# Fitting a nanobody to an ATP synthase subunit

How can a binder grip a surface where oily side chains, charges and exposed backbone lie side by side? It must cover the greasy parts while offering partners to the polar groups it takes out of water. That is the problem posed by this site on a bacterial protein containing the N-terminal domain of the ATP synthase F1 delta/epsilon subunit.

Target sequence: MTTTDIKTNTTLSASIKSKEKILFDGTVRTISSVNERGPFDVLPLHANFITLILNYVILDKGLSTERRFDIEKGVLYVLSNKVDVYVGI

Starting nanobody: EVQLQASGGGLVQAGGSLRLSCAASGRISSNAAFAWFRQAPGKEREFVTAILWDGGGRSYTDSVKGRFTISRDNAKNTVYLEMNSLKPEDTAVYYCATDEDSSNIIQRRASPWDYWGQGTQVTVSS

Predicted structure:
């Protein structure tokens, strides 16, 4: 596994929230999860997208900064370069 | 509608290099993504890498990270896969595919991808 990324200035703003608290708020290179079409990655830059998600949310999949949050269900939506994830509802 | 033609495959020794090309004809949406998938005998097509057409963002499967580089040339409507440090387990038919409206989302399963090219064989001998 390599720790080298494509570019250091290519990142997403991400937050992961439950009903009760903020689980993550910061910058990441990628966000990965599963929706009705299967596993997917969200990459930086302009997108508008909303989907139901399940099973997990992985930040920086495959990088040294990787973090995994196991979930049952959630909502992930992207507005431009910001990704908001709501889990546990 | 987009038509894709993959080329550049061949036989190489382990440790060698190849460069694959995927030429697209027709109109390419600025929201499109292009991917390389590969299929070894008896296996399902698996995701290798993808690139966003307009923004250039890239995603790689773990087994090729650091060895393969995807790029694109928007003027030539072509996507490239630079393959270095090739291993026998990289042996497969390589397919390029496009998702006409990815919205910066890379789907890692093959079924959601809209158009597919003919494959090009890559064989890595040990």
């Amino acid at each position: 596994m390599t720790t080298t990324d494509i570019k250091t200035n290519t990142t997403l703003s991400a937050s992961i929230k439950s009903k009760e608290k903020i689980l993550f708020d910061g910058t990441v290179r990628t966000i990965s999860s599963v929706n009705e079409r299967g596993p997917f990655d969200v990459l930086p830059l302009h997108a508008n997208f909303i989907t139901l998600i399940l099973n997990y949310v992985i930040l920086d999949k495959g990088l040294s900064t990787e973090r995994r949050f196991d979930i049952e269900k959630g909502v992930l939506y992207v507005l431009s370069n910001k990704v908001d994830v709501y889990v546990g509802i | 509608e987009v038509q894709l033609q993959a080329s550049g495959g061949g036989l190489v020794q382990a440790g060698g290099s190849l460069r694959l090309s995927c030429a697209a004809s027709g109109r390419i949406s600025s929201n499109a993504a292009f991917a390389w998938f590969r299929q070894a005998p008896g296996k399902e097509r698996e995701f290798v890498t993808a690139i966003l057409w307009d923004g250039g963002g890239r995603s790689y499967t773990d087994s090729v990270k650091g060895r393969f580089t995807i790029s694109r040339d928007n003027a030539k409507n072509t996507v490239y896969l630079e393959m270095n440090s090739l291993k026998p387990e990289d042996t497969a038919v390589y397919y390029c595919a496009t998702d006409e409206d990815s919205s910066n989302i890379i789907q890692r399963r093959a079924s959601p991808w809209d158009y597919w090219g003919q494959g090009t064989q890559v064989t890595v001998s040990s």

All structures and binding outcomes here are predictions from computer models, not measurements. Residues are numbered sequentially along each chain, without an antibody numbering scheme.

The nanobody's CDR3 loop initially runs along the target, with Asn104, Ile106 and Arg108 making backbone hydrogen bonds to the target's Leu43, Asp41 and Pro39, respectively. CDR2 sits alongside. Each round makes substitutions in the template, the best nanobody so far.

## Round 1: isoleucine 105 to glutamate, arginine 108 to leucine

Would these CDR3 substitutions be expected to raise or lower binding relative to the template? Lower it sharply, most likely.

Ile105 rests against the target's Phe40, Val42 and Phe49, an oily patch ill suited to a charge. Arg108 forms a salt bridge with the target's Asp41, which leucine cannot do. The variant has no reliable modelled position, and either change could be responsible.

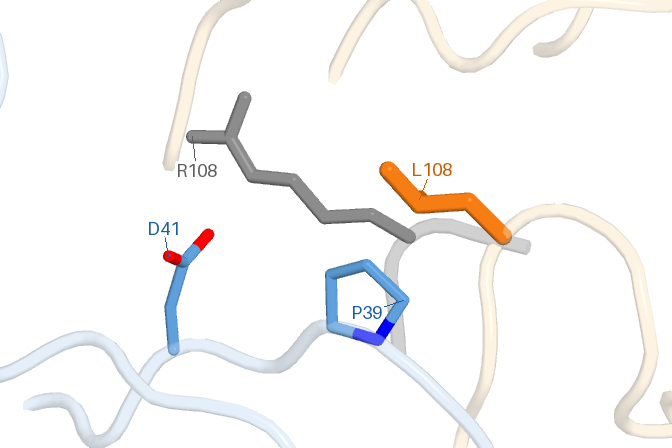
Arginine 108 to leucine, overlaid on the earlier pose near Pro39 and Asp41, with the old side chain gray, the new one orange and target residues blue. Dashes in these pictures mark polar contacts in a single prediction; some don't hold up in repeat predictions, and the text doesn't count them.

## Round 2: isoleucine 106 to tryptophan, arginine 109 to glutamine

Is this variant predicted to hold the target as well as before? No, it holds less well.

In CDR3, Ile106 lies against the target's Leu43, and Arg109 against its Gly38 and Pro39. Tryptophan may crowd the paired backbones, while the shorter glutamine may cover less surface. With the new arrangement uncertain, both remain guesses.

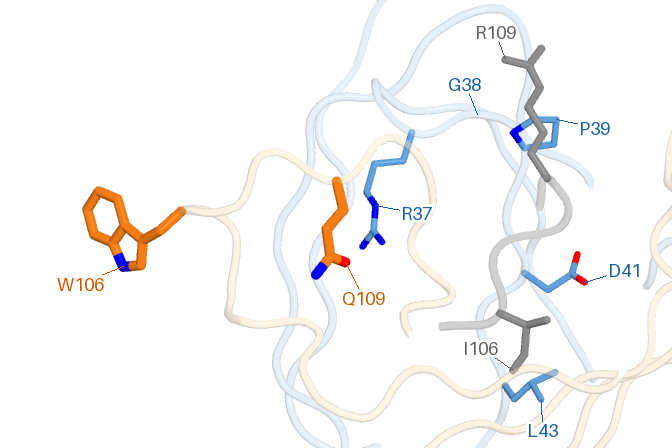
Isoleucine 106 to tryptophan and arginine 109 to glutamine, overlaid on the earlier pose near Gly38, Pro39, Asp41 and Leu43.

## Round 3: glycine 57 to aspartate, arginine 108 to leucine

Is this pair expected to bind worse than the template? Yes, far worse.

Gly57 in CDR2 only grazes the target's Leu43, and no dependable complex emerges after the change. Leu108 appears in both this loss and round 1, casting suspicion on the missing bond to the target's Asp41, though it is never tested alone.

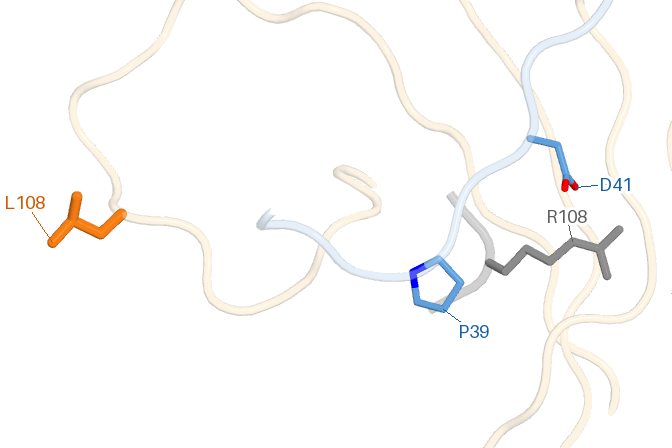
Arginine 108 to leucine, overlaid on the earlier pose beside Pro39 and Asp41.

## Round 4: arginine 108 to glutamate, proline 112 to isoleucine

Can this variant out-bind the template in the model? No, it falls far short.

Glutamate would face the target's Asp41 with a like charge. Replacing Pro112, which leans on the target's Arg37, also removes a ring that stiffens CDR3. Either could explain why the model cannot settle on a placement.

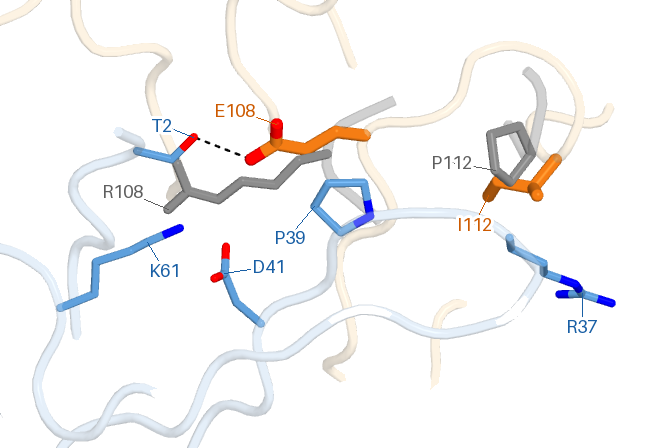
Arginine 108 to glutamate and proline 112 to isoleucine, with Arg37, Pro39, Asp41 and Lys61.

## Round 5: leucine 52 to phenylalanine, isoleucine 106 to valine

Should these substitutions strengthen or weaken predicted binding? Most likely they weaken it greatly.

Leu52 in CDR2 and Ile106 in CDR3 both touch the target's Leu43. The replacements are still hydrophobic, yet the docking becomes unreliable. Shape may matter here as much as oiliness.

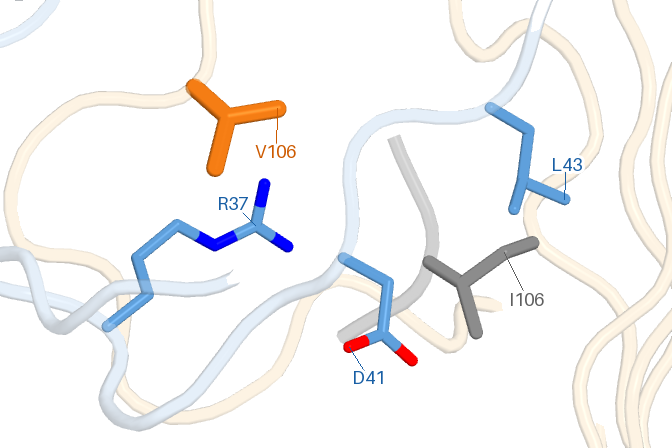
Isoleucine 106 to valine, overlaid on the earlier pose near Arg37, Asp41 and Leu43.

## Round 6: serine 59 to lysine, arginine 109 to serine

Does the modelled grip stay as good as before? No, it is weaker.

Ser59 in CDR2 hydrogen-bonds to the target's Asp41. Lysine offers an attractive charge but may be too long for that spot, and serine at 109 would reach less of the target's Gly38 and Pro39. No trustworthy structure separates these possibilities.

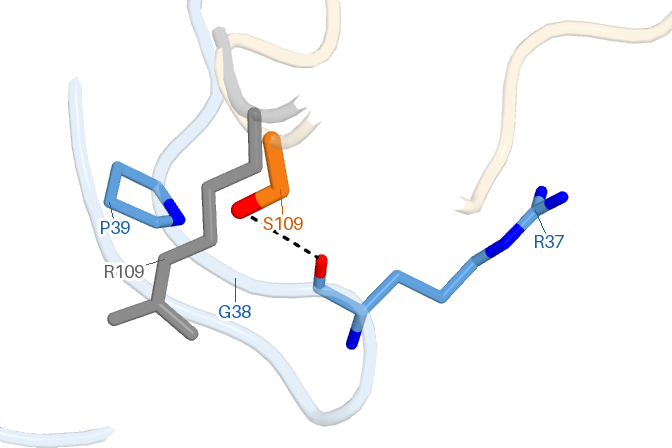
Arginine 109 to serine, with Arg37, Gly38 and Pro39.

## Round 7: glycine 55 to leucine

Is the Leu55 variant a worse binder by prediction? Yes, much worse.

Gly55 in CDR2 brushes the target's Leu45, seemingly a suitable neighbour for leucine. Nevertheless, the variant cannot be placed with confidence, and the contacts do not explain why.

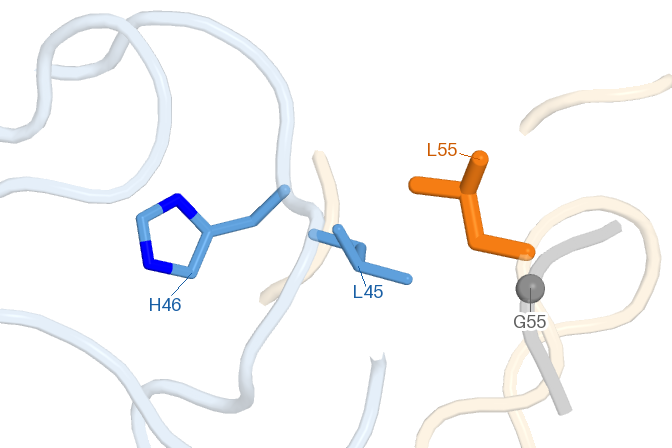
Glycine 55 to leucine, with Leu45 and His46.

## Round 8: glutamine 107 to tyrosine

Can Tyr107 be expected to beat the template? Yes, it can.

Gln107 in CDR3 lies against the target's Arg37. Tyrosine keeps that contact, reaches the target's Phe40 and hydrogen-bonds to its Asn35. A broad ring with a polar tip seems to suit this mixed surface. The variant becomes the template.

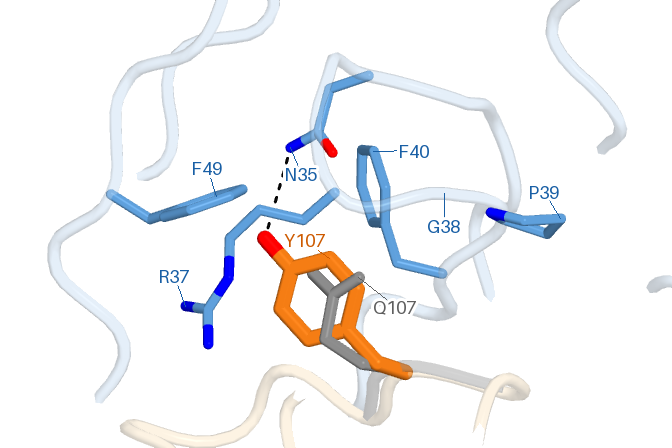
Glutamine 107 to tyrosine, with Asn35, Arg37 and Phe40.

## Round 9: arginine 58 to lysine, arginine 108 to tyrosine

Would this pair be expected to raise or lower binding? Raise it, most likely.

Arg108 pairs with the target's Asp41 but also sits near its positively charged Lys61. Tyr108 avoids that repulsion, keeps the backbone bond, hydrogen-bonds to Asp41 and lies along the target's Pro39, Phe40 and Asp41. Unlike leucine or glutamate, it can still donate a side-chain hydrogen bond to the aspartate.

Position 58 in CDR2 just skims the target's Leu43 before and after. The visible gains are thus at 108, though neither substitution is isolated. Both carry forward.

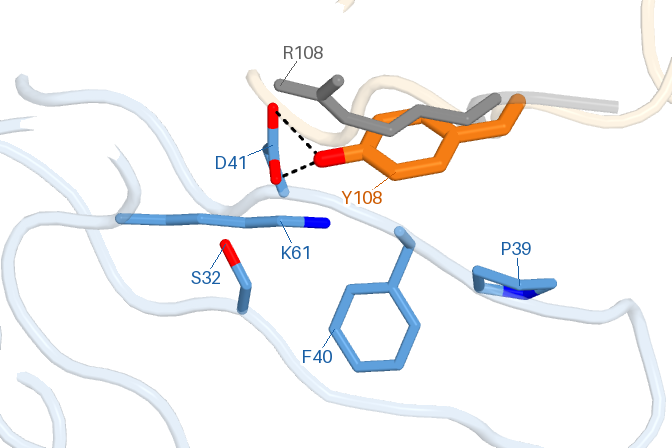
Arginine 108 to tyrosine, with Pro39, Phe40, Asp41 and Lys61.

## Round 10: tyrosine 107 to aspartate, proline 112 to valine

Is this variant predicted to hold on as well as the template? No, far less well.

Both positions touch the target's Arg37, which aspartate might attract. However, aspartate cannot replace the ring against the target's Phe40, and valine lacks proline's rigidity. The model finds no convincing fit, so the blame cannot be divided.

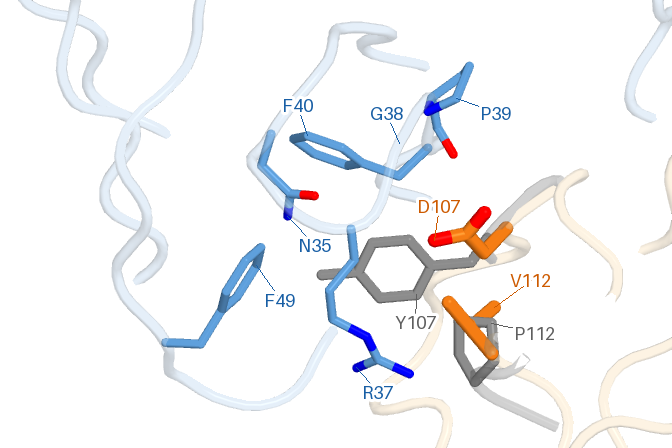
Tyrosine 107 to aspartate and proline 112 to valine, with Asn35, Arg37 and Phe40.

## Round 11: tyrosine 107 to phenylalanine, tyrosine 108 to arginine

Is computed binding worse with this pair? Yes, it is worse.

Phe107 touches the target's Asn35, Arg37 and Phe40 but loses the hydrogen bond to Asn35. Arg108 restores the salt bridge to the target's Asp41, along with the like charge near Lys61, and gives up packing on Pro39 and Phe40. Both changes plausibly contribute.

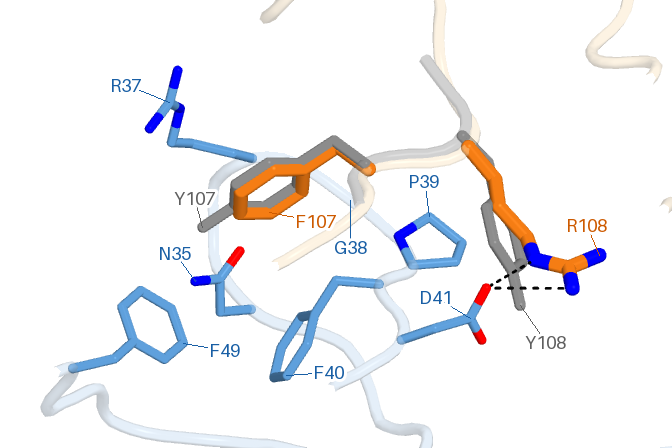
Tyrosine 107 to phenylalanine and tyrosine 108 to arginine, with Asn35, Arg37, Pro39, Phe40 and Asp41.

## Round 12: glycine 55 to leucine, serine 103 to phenylalanine, asparagine 104 to glycine

Can this trio out-bind the template in the model? Yes, it can.

Leu55 settles against the target's Leu45, where glycine has no steady contact. In CDR3, Phe103 covers the target's Ala47, which serine hardly reaches. Gly104 keeps the backbone bond to the target's Leu43 but loses asparagine's bonds to the backbone of Pro44 and Leu45.

The added hydrophobic contact may outweigh that loss. Since Leu55 alone fares badly in round 7, its effect apparently depends on the surrounding sequence. All three enter the template.

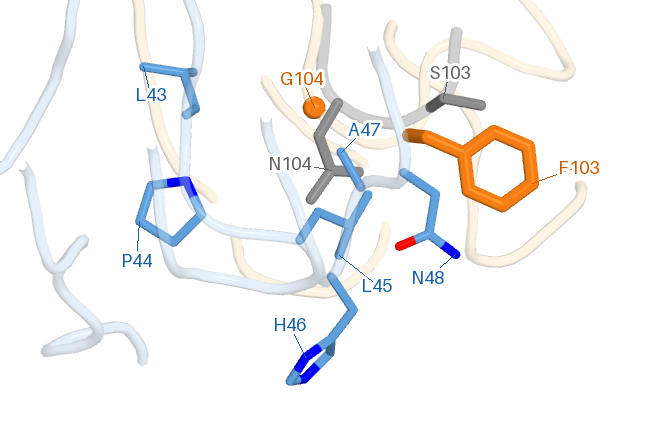
Serine 103 to phenylalanine and asparagine 104 to glycine, with Leu43, Pro44, Leu45 and Ala47.

## Round 13: lysine 58 to threonine

Should Thr58 raise or lower predicted binding? Neither; it likely leaves binding about unchanged.

Both side chains make only glancing contact with the target's Leu43, so length and charge seem to matter little here. The template keeps lysine.

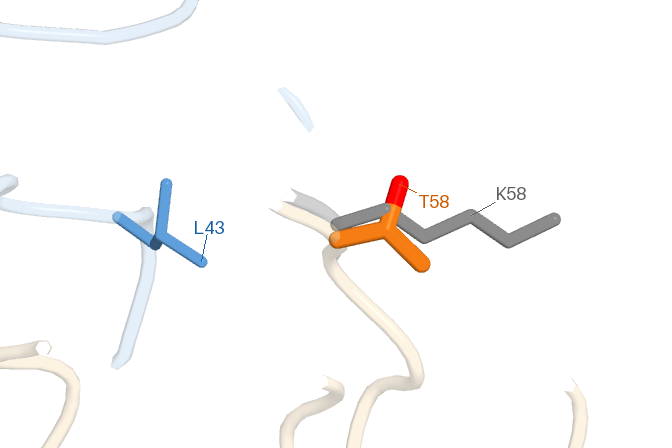
Lysine 58 to threonine, beside Leu43.

## Round 14: glycine 56 to serine, glycine 104 to arginine

Does this variant keep its modelled hold on the target? No, it holds far less well.

Gly56 in CDR2 has no lasting target contact, whereas Gly104 bonds to the backbone of the target's Leu43. Arginine may be too large for a spot that accepts asparagine or glycine, or serine may disturb CDR2. The resulting complex is too uncertain to tell.

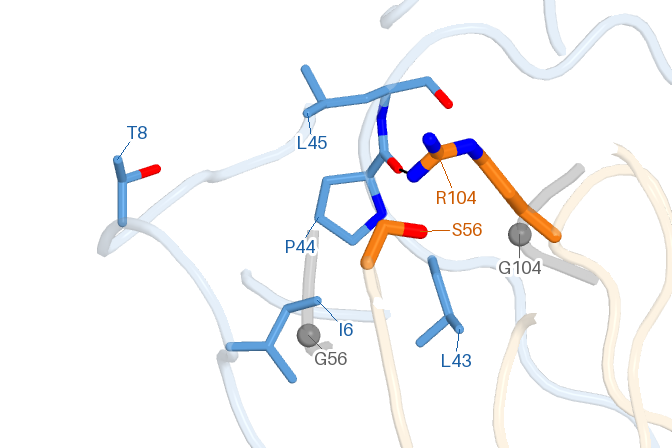
Glycine 56 to serine and glycine 104 to arginine, with Leu43, Pro44 and Leu45.

## Round 15: glycine 56 to glutamine, isoleucine 106 to histidine, tyrosine 107 to valine

Is this combination expected to bind worse? Yes, by a wide margin.

Histidine brings a polar ring to the target's Leu43, while valine lacks tyrosine's reach and cannot bond to the target's Asn35. Gln56 could also alter CDR2. No credible binding geometry remains to single out a cause.

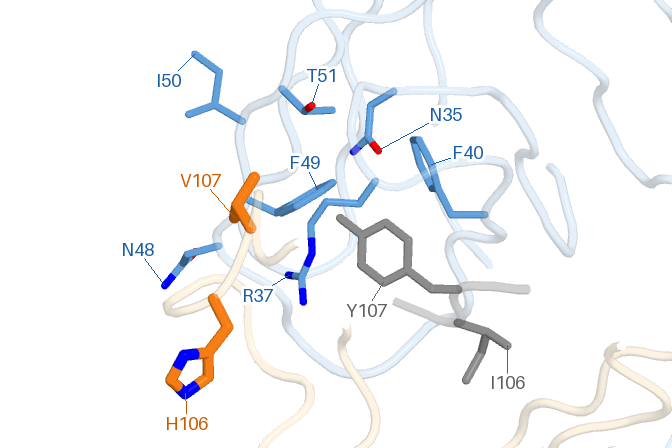
Isoleucine 106 to histidine and tyrosine 107 to valine, overlaid on the earlier pose near Asn35, Arg37, Phe40 and Phe49.

## Round 16: aspartate 54 to serine, phenylalanine 103 to leucine

Can this pair surpass the template's predicted binding? Yes, it can.

Leu103 covers the target's Ala47 as phenylalanine does, suggesting that a ring is unnecessary. In CDR2, Asp54 has no steady contact, while Ser54 lightly touches the target's Leu45. Removing a charge near that oily residue may help, but these small contact changes do not clearly explain the gain. Both substitutions are kept.

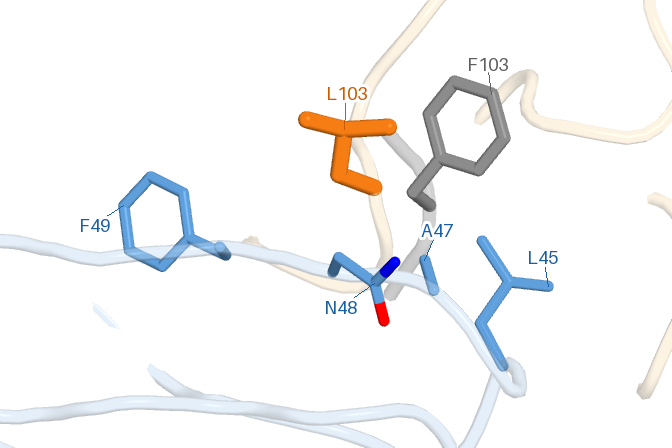
Phenylalanine 103 to leucine, with Leu45, Ala47 and Phe49.

## Round 17: serine 102 to glycine, tyrosine 107 to isoleucine, tyrosine 108 to proline

Would these CDR3 substitutions be expected to raise or lower binding? Lower it steeply, most likely.

Ser102 only brushes the target's Leu45, but the tyrosines supply broad packing and hydrogen bonds to its Asn35 and Asp41. Proline also lacks a backbone NH, which could break the pairing with the target's Pro39. The model gives no secure placement, and the individual costs are unknown.

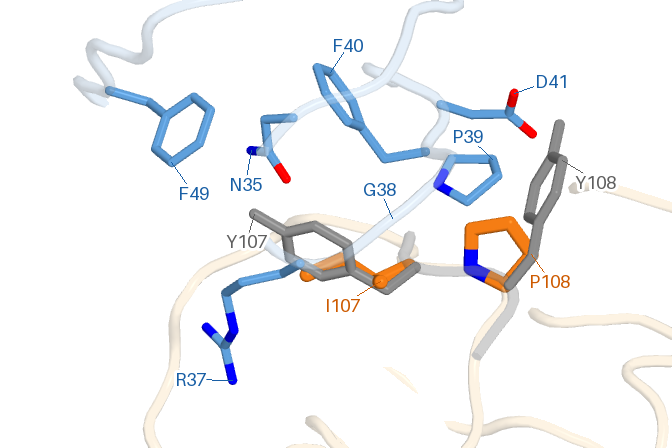
Tyrosine 107 to isoleucine and tyrosine 108 to proline, overlaid on the earlier pose near Asn35, Arg37, Pro39, Phe40 and Asp41.

## What this target wants

The best design comes from round 16. It carries Ser54, Leu55, Lys58, Leu103, Gly104, Tyr107 and Tyr108, has a confidently modelled interface, and is predicted to bind far better than the start.

Final nanobody: EVQLQASGGGLVQAGGSLRLSCAASGRISSNAAFAWFRQAPGKEREFVTAILWSLGGKSYTDSVKGRFTISRDNAKNTVYLEMNSLKPEDTAVYYCATDEDSLGIIYYRASPWDYWGQGTQVTVSS

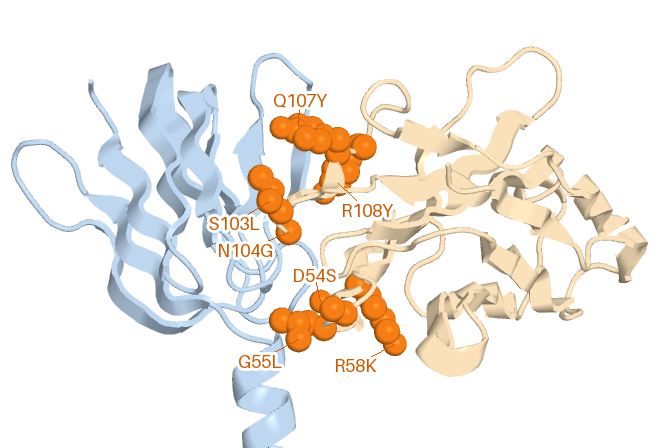
The final complex, with the target pale blue, the nanobody pale orange and side chains that differ from the start as orange spheres.

The predictions favor a CDR3 whose backbone pairs with the target through positions 104, 106 and 108. Between these, Ile105 covers the target's Phe40, Val42 and Phe49. Tyrosines at 107 and 108 combine broad packing with hydrogen bonds to the target's Asn35 and Asp41, the latter also held by the nanobody's Ser59. The nanobody's Arg109 and Pro112 rest on the target's Gly38 and Arg37.

At the other end, the favored design is hydrophobic: Leu52 and Ile106 meet the target's Leu43, Leu52 and Leu55 its Leu45, and Leu103 its Ala47. Leu55 is favored only in combination, with glycine at 104 among its companions, while position 58 appears tolerant.

The predictions discourage acidic residues at 105, 107 or 108, aliphatic replacements for the tyrosines, a long charged side chain at 104, and changes to Ile106, Arg109 or Pro112. These warnings come from combined substitutions, so each is an inference. Overall, the models favor closely fitting nonpolar side chains that leave the backbone pairing intact and still give the target's Asn35 and Asp41 a hydrogen-bond partner.